# Side-chain requirements of an antibody interface with the sulfur carrier protein ThiS

A surface that mixes aliphatic side chains with small polar groups poses a chemical dilemma: covering its hydrophobic parts also strips water from neighbouring hydrogen-bond donors and acceptors, which then need new partners. The strands and loops of the sulfur carrier protein ThiS from Endozoicomonadaceae presented such a surface to an antibody Fv.

Target sequence: MNILVNNQSVSLDKDTTLTGLLKHLKQPQSSIALAVNQQVISRSLWDTHTIKESDHITLITATAGG

Starting Fv: VH: QVQLQQSGTELVMPGASVKMSCKASGYTFTSYVMHWVKQRPGQGLEWIGSIFPGYGAISHNEKFKGKATLTVDESSSTAYMQLSSLTSEDSAVYFCSRGGINPYILEYWGQGTSVTVSS VL: DIVLTQSPAILSVSPGERVSFSCRASQNIDEYLHWYQQRTNESPRLIIKYADELESGIPSRFSGSGSGTDFTLSINSVESEDIADYYCQQSSDSPITFGGGTKLELK

The two are predicted to dock like this:
């Protein structure tokens, strides 16, 4: 499936979760926030939120993350 | 082509403030994080912080909290950094840099703004 | 904060020689280590990301390796245009941090 991450096209397998996306992008989960279609998604949901075709995902630098 | 055009050299007195700019072109300004980095002669690079223009989300290196204020103007695709209460330790070249799909990798850099704090 | 220690401070080489730059992290950062080149009076330029991924437009004589705490940047045949300062940067934890740099110069 094809999605946008920070306005760049990314190809993923079906049933990829937000956590799976971060692993695909080699992005550590600390120090970021994540929005899907302009809605910020709680970290507690990242393991279960399945990404859909043509989703617009934004990785945001987070305050005091670590 | 992505371009980051920074404002010109600043010569300022101790205790003053300075506000520098970074005008972005060649990409969707609101979709990428903008970083600011300090370079003192012979002392390498220090990350100051970042701002995500589309969300207004700001991250600071704790060392620069209270020293640097990060803002954007979306209509002009310009990021700003204001440095306050200047001392000689603030004399440096300051770069803006755009993050990529991974927001903590600094893919494009401005030419730098030199700040000299005179005694 | 994660400290990145680059060594040596200065590398002096002749054109055509192989050179290696060391970067050591104060804790495990997996592969989240990136390399930048800065020529005199220029801004930094990303050359390698994720320890070993060459950035588009960077000559193939550059390569990177390592994971965890020990990382290496290599140039297999130095050219005069490679004269610059080289910095490593970690993105494993906030604040992101840079090494102190290694200056490459010609003999």
């Amino acid at each position: 499936m094809n999605i946008l991450v920070n306005n760049q096209s990314v190809s993923l397998d079906k049933d990829t979760t937000l956590t799976g996306l971060l692993k695909h992008l080699k992005q550590p989960q600390s120090s970021i926030a994540l929005a899907v279609n302009q809605q910020v998604i709680s970290r507690s949901l990242w393991d279960t939120h399945t990404i859909k075709e043509s989703d617009h995902i934004t990785l945001i630098t987070a305050t005091a993350g670590g | 082509q992505v371009q980051l055009q920074q404002s010109g050299t600043e010569l300022v007195m101790p205790g003053a403030s300075v506000k520098m700019s970074c005008k972005a072109s060649g990409y969707t300004f609101t979709s990428y994080v903008m970083h600011w980095v300090k370079q003192r002669p012979g002392q390498g690079l220090e990350w100051i912080g970042s701002i995500f223009p589309g969300y207004g989300a700001i991250s600071h290196n704790e060392k620069f909290k209270g020293k640097a204020t990060l803002t954007v103007d979306e209509s002009s695709s310009t990021a700003y950094m204001q440095l306050s209460s200047l001392t000689s330790e603030d004399s440096a070249v300051y770069f803006c840099s755009r993050g990529g799909i991974n927001p903590y990798i600094l893919e494009y850099w401005g030419q730098g703004t030199s700040v000299t704090v005179s005694s | 904060d994660i400290v990145l220690t680059q060594s040596p401070a200065i590398l002096s080489v002749s054109p055509g020689e192989r050179v290696s730059f060391s970067c050591r992290a104060s804790q495990n950062i997996d592969e989240y280590l990136h390399w930048y080149q800065q020529r005199t009076n220029e801004s930094p330029r990303l050359i390698i990301k994720y320890a070993d991924e060459l950035e588009s437009g960077i000559p193939s004589r550059f390569s990177g390796s390592g994971s965890g705490t020990d990382f290496t940047l290599s140039i297999n045949s130095v050219e005069s245009e490679d004269i610059a300062d080289y910095y490593c940067q970690q993105s494993s934890d906030s604040p992101i941090t840079f090494g102190g740099g290694t200056k490459l110069e010609l003999k």

All structures and binding changes were predictions from a computational model that scored interfaces, and none was measured. Residues were numbered sequentially along each chain. Each mutant was made from, and compared with, the best design so far, termed the template. The first template was the starting Fv, which could not be placed reliably on ThiS.

## 1. Light-chain Tyr32Phe

Light-chain Tyr32Phe scored level with the template and was not retained. The mutation removed a hydroxyl from CDR-L1, but neither design had a dependable binding orientation, so the comparison revealed little about that group.

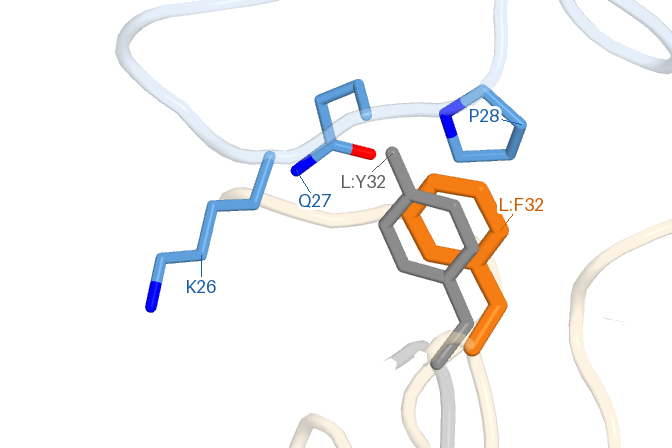
Light-chain Tyr32Phe is shown with target Lys26, Gln27 and Pro28, with the old side chain gray, the new one orange and target residues blue. These views use one predicted model apiece and draw its polar contacts as dashes; the discussion ignores those that don't recur across predictions.

## 2. Heavy-chain Val33Asp

Heavy-chain Val33Asp scored far above the template and replaced it. A defined complex now emerged, in which this CDR-H1 aspartate lay against target Ile60 and Thr61 and hydrogen-bonded to both the backbone and side chain of Thr61. A carboxylate can accept bonds from an amide and a hydroxyl, which valine's side chain cannot, and this probably anchored the antibody on the strand.

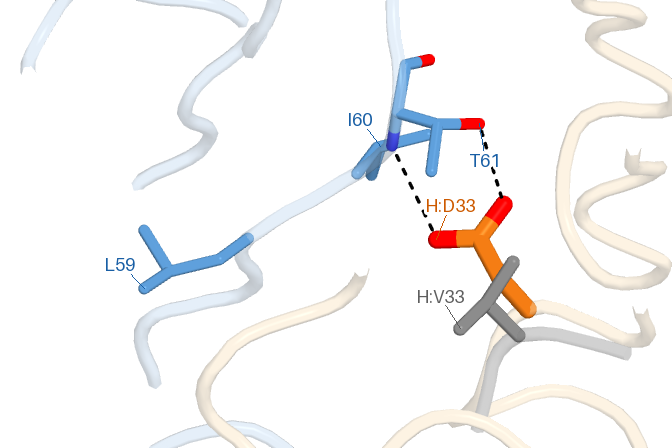
Heavy-chain Val33Asp is shown with target Leu59, Ile60 and Thr61.

## 3. Heavy-chain Ser59Thr

Heavy-chain Ser59Thr scored on a par with the template, which was kept. In CDR-H2, threonine preserved the serine's hydrogen bonds to target Thr61 and the Ala62 backbone, but lost the bond to the Thr63 backbone and leaned on Ala62 instead of Thr63. The shared hydroxyl apparently mattered more than the added methyl.

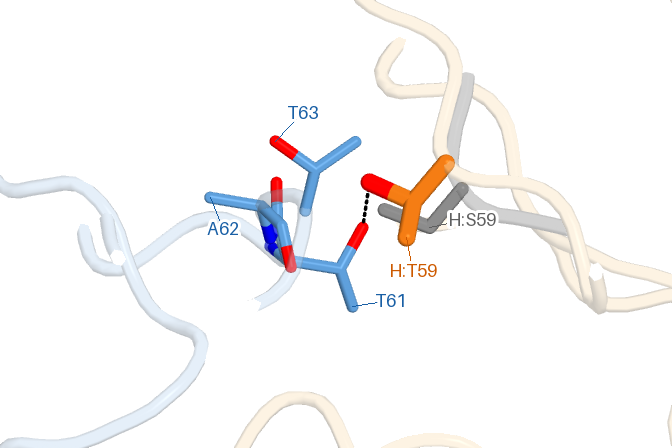
Heavy-chain Ser59Thr is shown with target Thr61, Ala62 and Thr63.

## 4. Light-chain Ser94Ala

Light-chain Ser94Ala scored above the template and was carried forward alongside heavy-chain Asp33. The CDR-L3 serine had only grazed target Ser31 and Thr63, whereas alanine hydrogen-bonded to Ser31 through its own backbone. Removing a poorly used hydroxyl may have let the loop settle against the target.

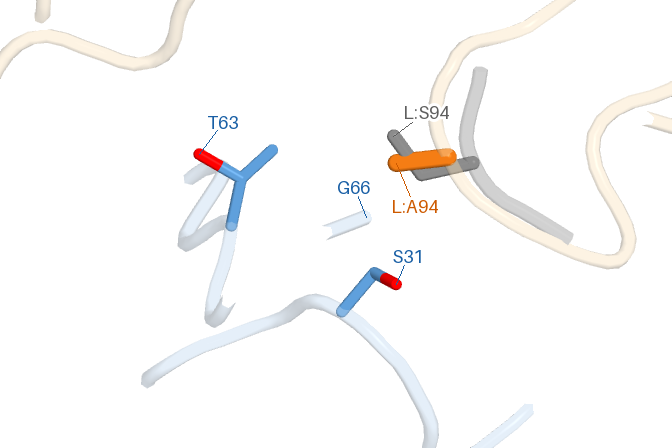
Light-chain Ser94Ala is shown with target Ser31, Thr63 and Gly66.

## 5. Heavy-chain Tyr104Ser

With heavy-chain Tyr104Ser, the mutant scored far below the template. The CDR-H3 tyrosine had covered target Ser31, Ile32 and Thr61 while bonding to the Ser31 backbone; serine offered only a hydrogen bond to Thr61. Heavy-chain Ser50 and Ser59 also lost bonds to that threonine. New contacts elsewhere did not compensate, suggesting that the ring's bulk and reach supported the surrounding polar network.

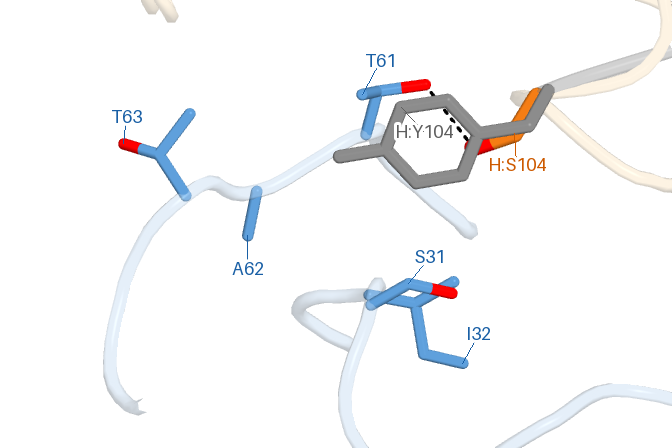
Heavy-chain Tyr104Ser is shown with target Ser31, Ile32, Thr61, Ala62 and Thr63.

## 6. Heavy-chain Tyr55Gln

Heavy-chain Tyr55Gln scored below the template. The CDR-H2 tyrosine had rested on target Ala35 and Ile60, but glutamine found no persistent contact, and the light-chain Ala94 bond to target Ser31 disappeared. A flexible amide was presumably a poor cover for this aliphatic patch.

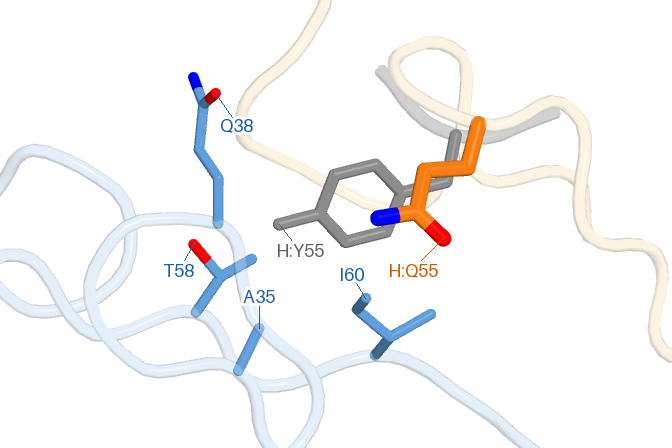
Heavy-chain Tyr55Gln is shown with target Ala35, Gln38, Thr58 and Ile60.

## 7. Heavy-chain Asp33Val

The reversion, heavy-chain Asp33Val, scored far below the template. Valine still touched target Thr61, but without the aspartate's hydrogen bonds or its contact with Ile60. Neighbouring heavy-chain Ser31 and Tyr32 shifted toward target Asn7, losing their bonds to Asn6 and Gln8, respectively. The aspartate thus seemed to hold CDR-H1 in register.

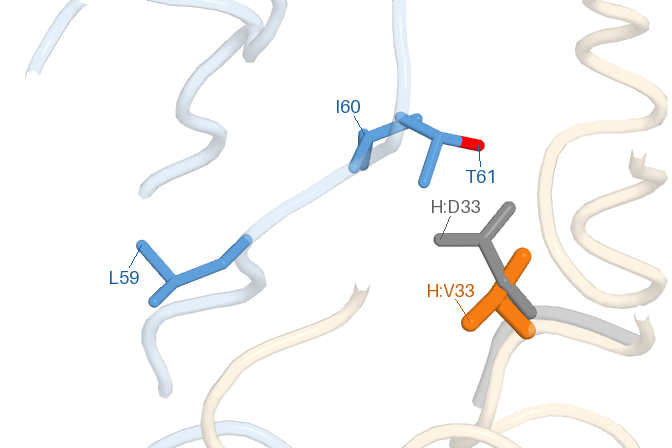
Heavy-chain Asp33Val is shown with target Leu59, Ile60 and Thr61.

## 8. Heavy-chain Asp33Glu

Heavy-chain Asp33Glu scored below the template. Glutamate kept the hydrogen bonds to target Thr61 but no longer met Ile60. Heavy-chain Pro103 also left target Ile32 and Ile60, and heavy-chain Ser31 lost its bond to target Asn6. The extra methylene probably preserved the carboxylate's bonding at the cost of the surrounding fit.

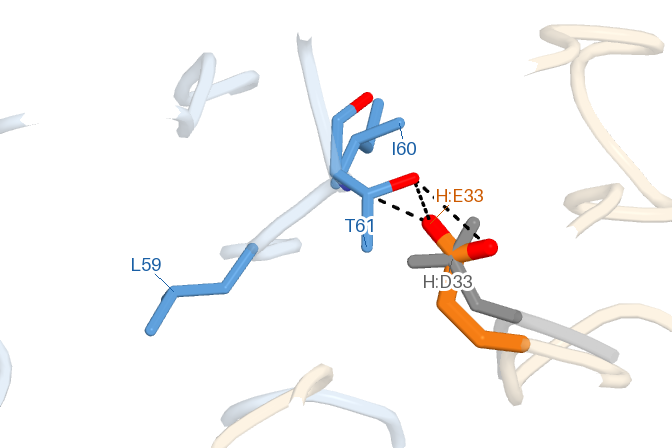
Heavy-chain Asp33Glu is shown with target Leu59, Ile60 and Thr61.

## 9. Heavy-chain Ser50Gly

The heavy-chain Ser50Gly mutant scored far below the template. This CDR-H2 serine had hydrogen-bonded to target Thr61, and glycine made no lasting contact. The missing partner for Thr61 was a plausible cause, although greater backbone flexibility may have contributed.

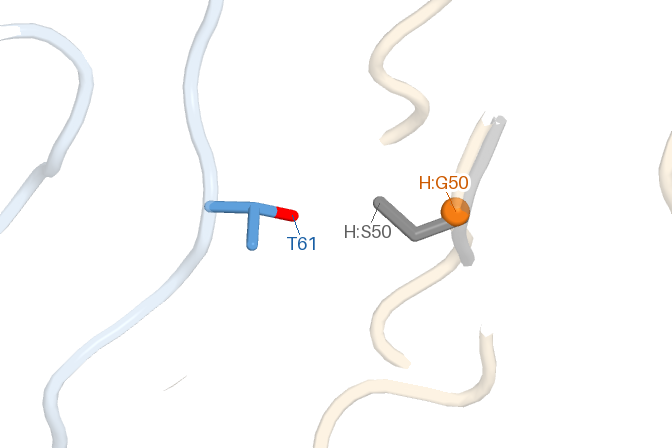
Heavy-chain Ser50Gly is shown with target Thr61.

## 10. Heavy-chain Ser59Phe

Heavy-chain Ser59Phe scored far below the template. The ring spread across target Thr61, Ala62 and Thr63 but could not replace the serine's hydrogen bonds to Thr61. Heavy-chain Asp33 and Pro103 also lost contact with target Ile60 and Ile32, respectively. Since threonine had been tolerated, the position appeared to need a small hydroxyl-bearing residue.

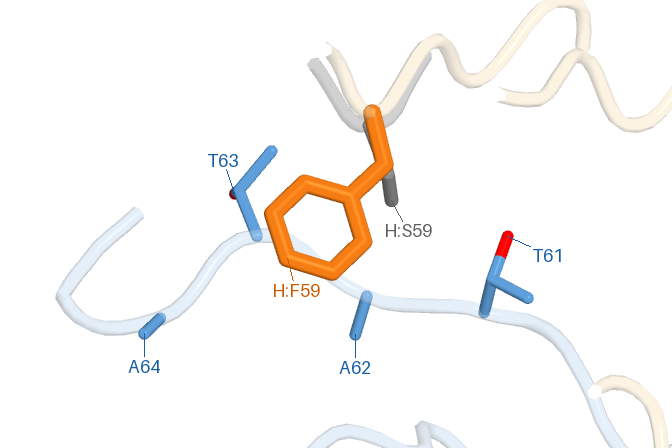
Heavy-chain Ser59Phe is shown with target Thr61, Ala62, Thr63 and Ala64.

## 11. Light-chain Asp93Gln

Light-chain Asp93Gln scored about the same as the template and was not adopted. The CDR-L3 aspartate had hydrogen-bonded to target Ser30, while glutamine merely brushed Ser30 and Ser31. That bond evidently contributed little, perhaps because water could substitute for it.

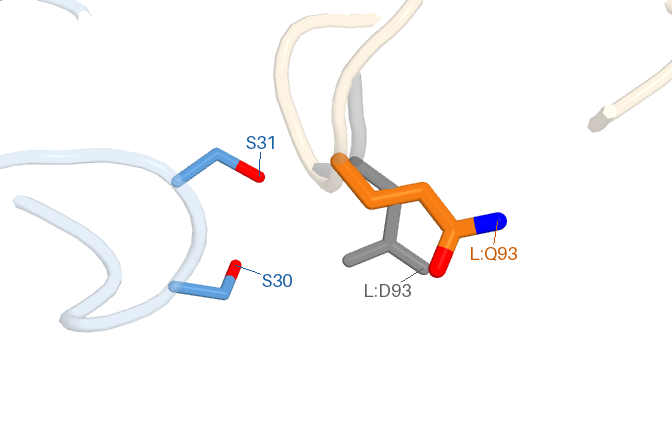
Light-chain Asp93Gln is shown with target Ser30 and Ser31.

## 12. Heavy-chain Phe52Tyr

Heavy-chain Phe52Tyr scored below the template. Both rings lay against target Thr58 and Ile60 from CDR-H2, so the contacts did not explain the decline. One possibility was that the added hydroxyl lost water without gaining a partner.

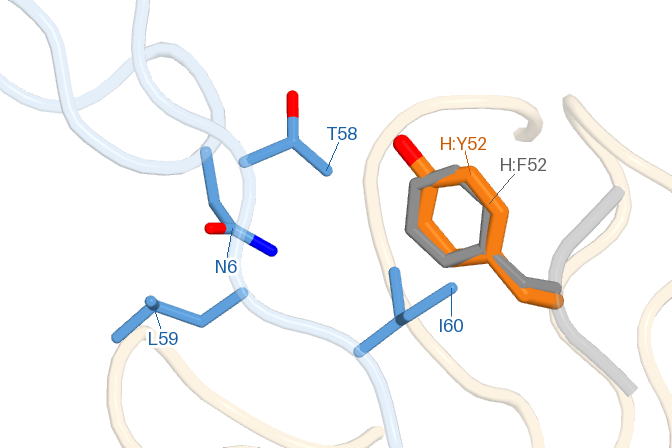
Heavy-chain Phe52Tyr is shown with target Asn6, Thr58, Leu59 and Ile60.

## 13. Light-chain Pro95Thr

On introducing light-chain Pro95Thr, the design scored far below the template. Neither residue engaged the target consistently, yet light-chain Ser92 and Ala94 lost their backbone bonds to target Ser30 and Ser31. Proline restricts backbone rotation and probably held CDR-L3 in the shape those bonds required.

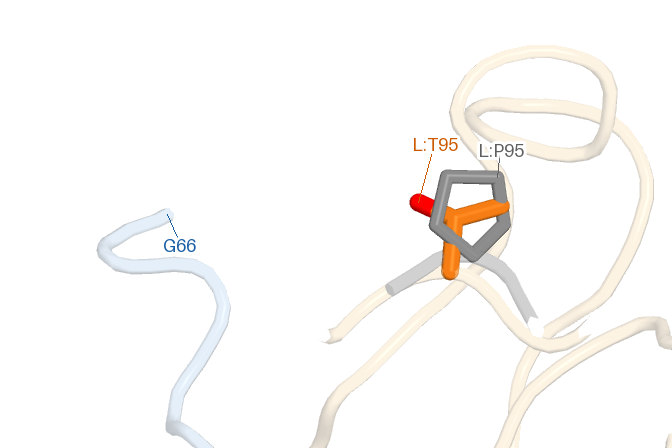
Light-chain Pro95Thr is shown with target Gly66.

## 14. Heavy-chain Tyr55Asp

Heavy-chain Tyr55Asp scored far below the template. Where tyrosine had covered target Ala35 and Ile60, aspartate only skimmed Ile60. The penalty exceeded that for glutamine, consistent with the added cost of placing a short, charged group beside a nonpolar surface.

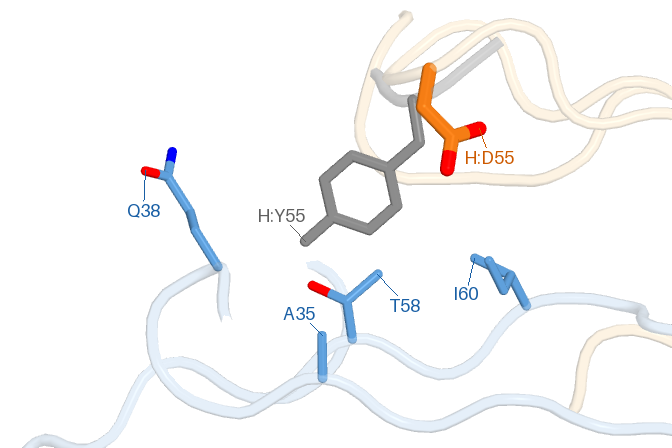
Heavy-chain Tyr55Asp is shown with target Ala35, Gln38, Thr58 and Ile60.

## 15. Light-chain Pro95Tyr

The light-chain Pro95Tyr mutant scored far below the template. Tyrosine, like proline, had no stable target contact. Light-chain Ser92 lost its bond to target Ser30, and heavy-chain Tyr55 and Tyr104 withdrew from target Ala35 and Ile32, respectively. Similar penalties from two dissimilar replacements pointed to a structural role for the proline.

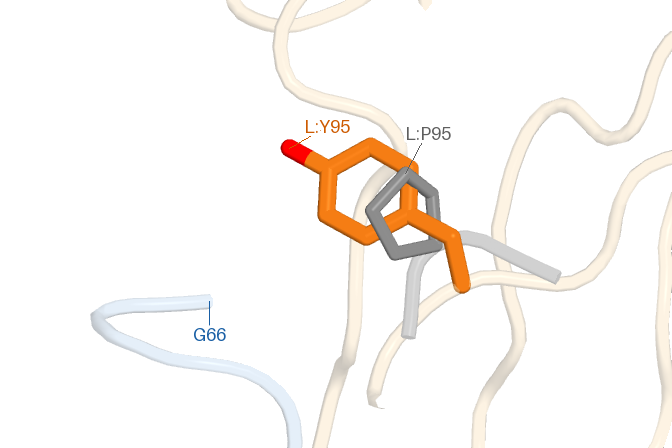
Light-chain Pro95Tyr is shown with target Gly66.

## 16. Light-chain Tyr32Lys

Light-chain Tyr32Lys scored below the template. Lysine kept the tyrosine's contact with target Pro28, and new contacts formed elsewhere with target Lys26 and Gln27. However, light-chain Ser92 and Ala94 lost their backbone bonds to the target. The ring may have braced this region better than a flexible cation could.

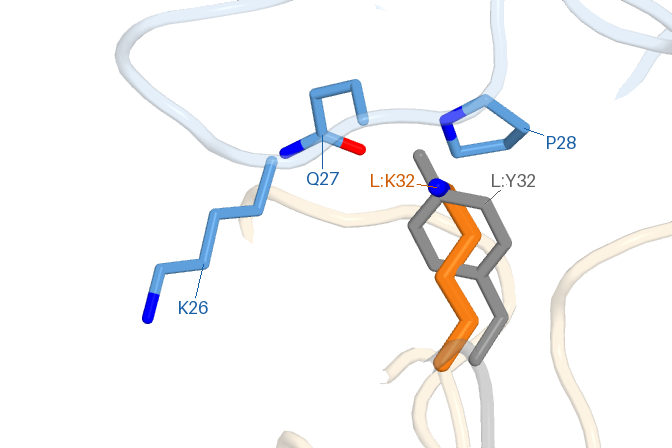
Light-chain Tyr32Lys is shown with target Lys26, Gln27 and Pro28.

## 17. Light-chain Tyr50His

Light-chain Tyr50His scored far above the template and succeeded it. Both CDR-L2 residues lay against target Lys26, but histidine bonded to the backbone of Lys26 instead of Leu25. Heavy-chain Asn102 took over the Leu25 backbone, and light-chain Tyr32 gained contact with Lys26. The smaller ring probably allowed both backbone sites to be satisfied, outweighing lost heavy-chain contacts with target Gln27, Ile60 and Thr61.

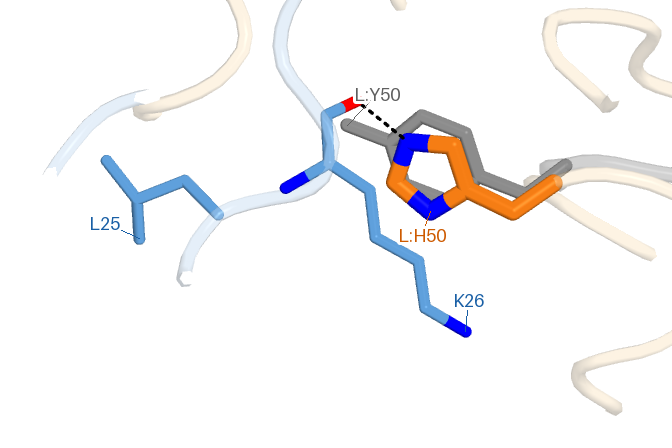
Light-chain Tyr50His is shown with target Leu25 and Lys26.

## The resulting design and the preferences of ThiS

The best design combined heavy-chain Val33Asp with light-chain Tyr50His/Ser94Ala. It scored far above the starting Fv and had a confidently predicted interface.

Final Fv: VH: QVQLQQSGTELVMPGASVKMSCKASGYTFTSYDMHWVKQRPGQGLEWIGSIFPGYGAISHNEKFKGKATLTVDESSSTAYMQLSSLTSEDSAVYFCSRGGINPYILEYWGQGTSVTVSS VL: DIVLTQSPAILSVSPGERVSFSCRASQNIDEYLHWYQQRTNESPRLIIKHADELESGIPSRFSGSGSGTDFTLSINSVESEDIADYYCQQSSDAPITFGGGTKLELK

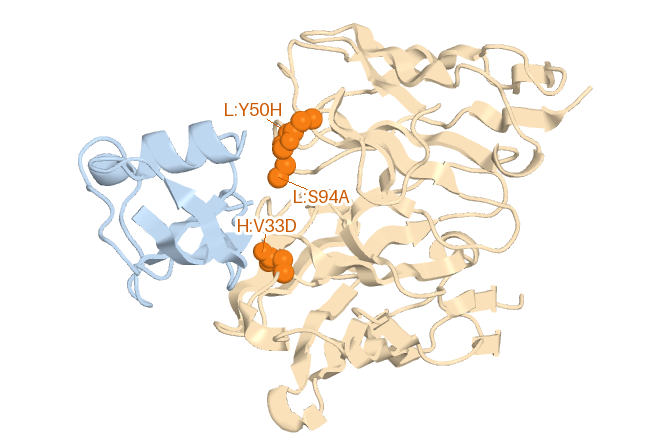
The whole final complex is shown with the target pale blue, the Fv pale orange and side chains differing from the start as orange spheres.

The predictions favored short polar side chains around target Thr61: aspartate at heavy-chain position 33, serine at 50, and serine or threonine at 59. Rings were preferred on the adjoining surface, with heavy-chain Phe52 and Tyr55 over target Ile60 and heavy-chain Tyr104 over target Ser31 and Ile32.

In the light chain, the model favored His50 against target Lys26, Tyr32 beside target Pro28, and Ala94 followed by Pro95, which appeared to present the CDR-L3 backbone to target Ser30 and Ser31. Light-chain position 93 tolerated glutamine. The light-chain Glu53 salt bridge to target Lys26 was not tested.

Predicted binding suffered when the partners of target Thr61 were removed, lengthened or made hydrophobic, when heavy-chain Phe52 gained a hydroxyl, or when light-chain Pro95 was replaced. Exchanging interface tyrosines for non-aromatic polar or charged residues was likewise disfavored.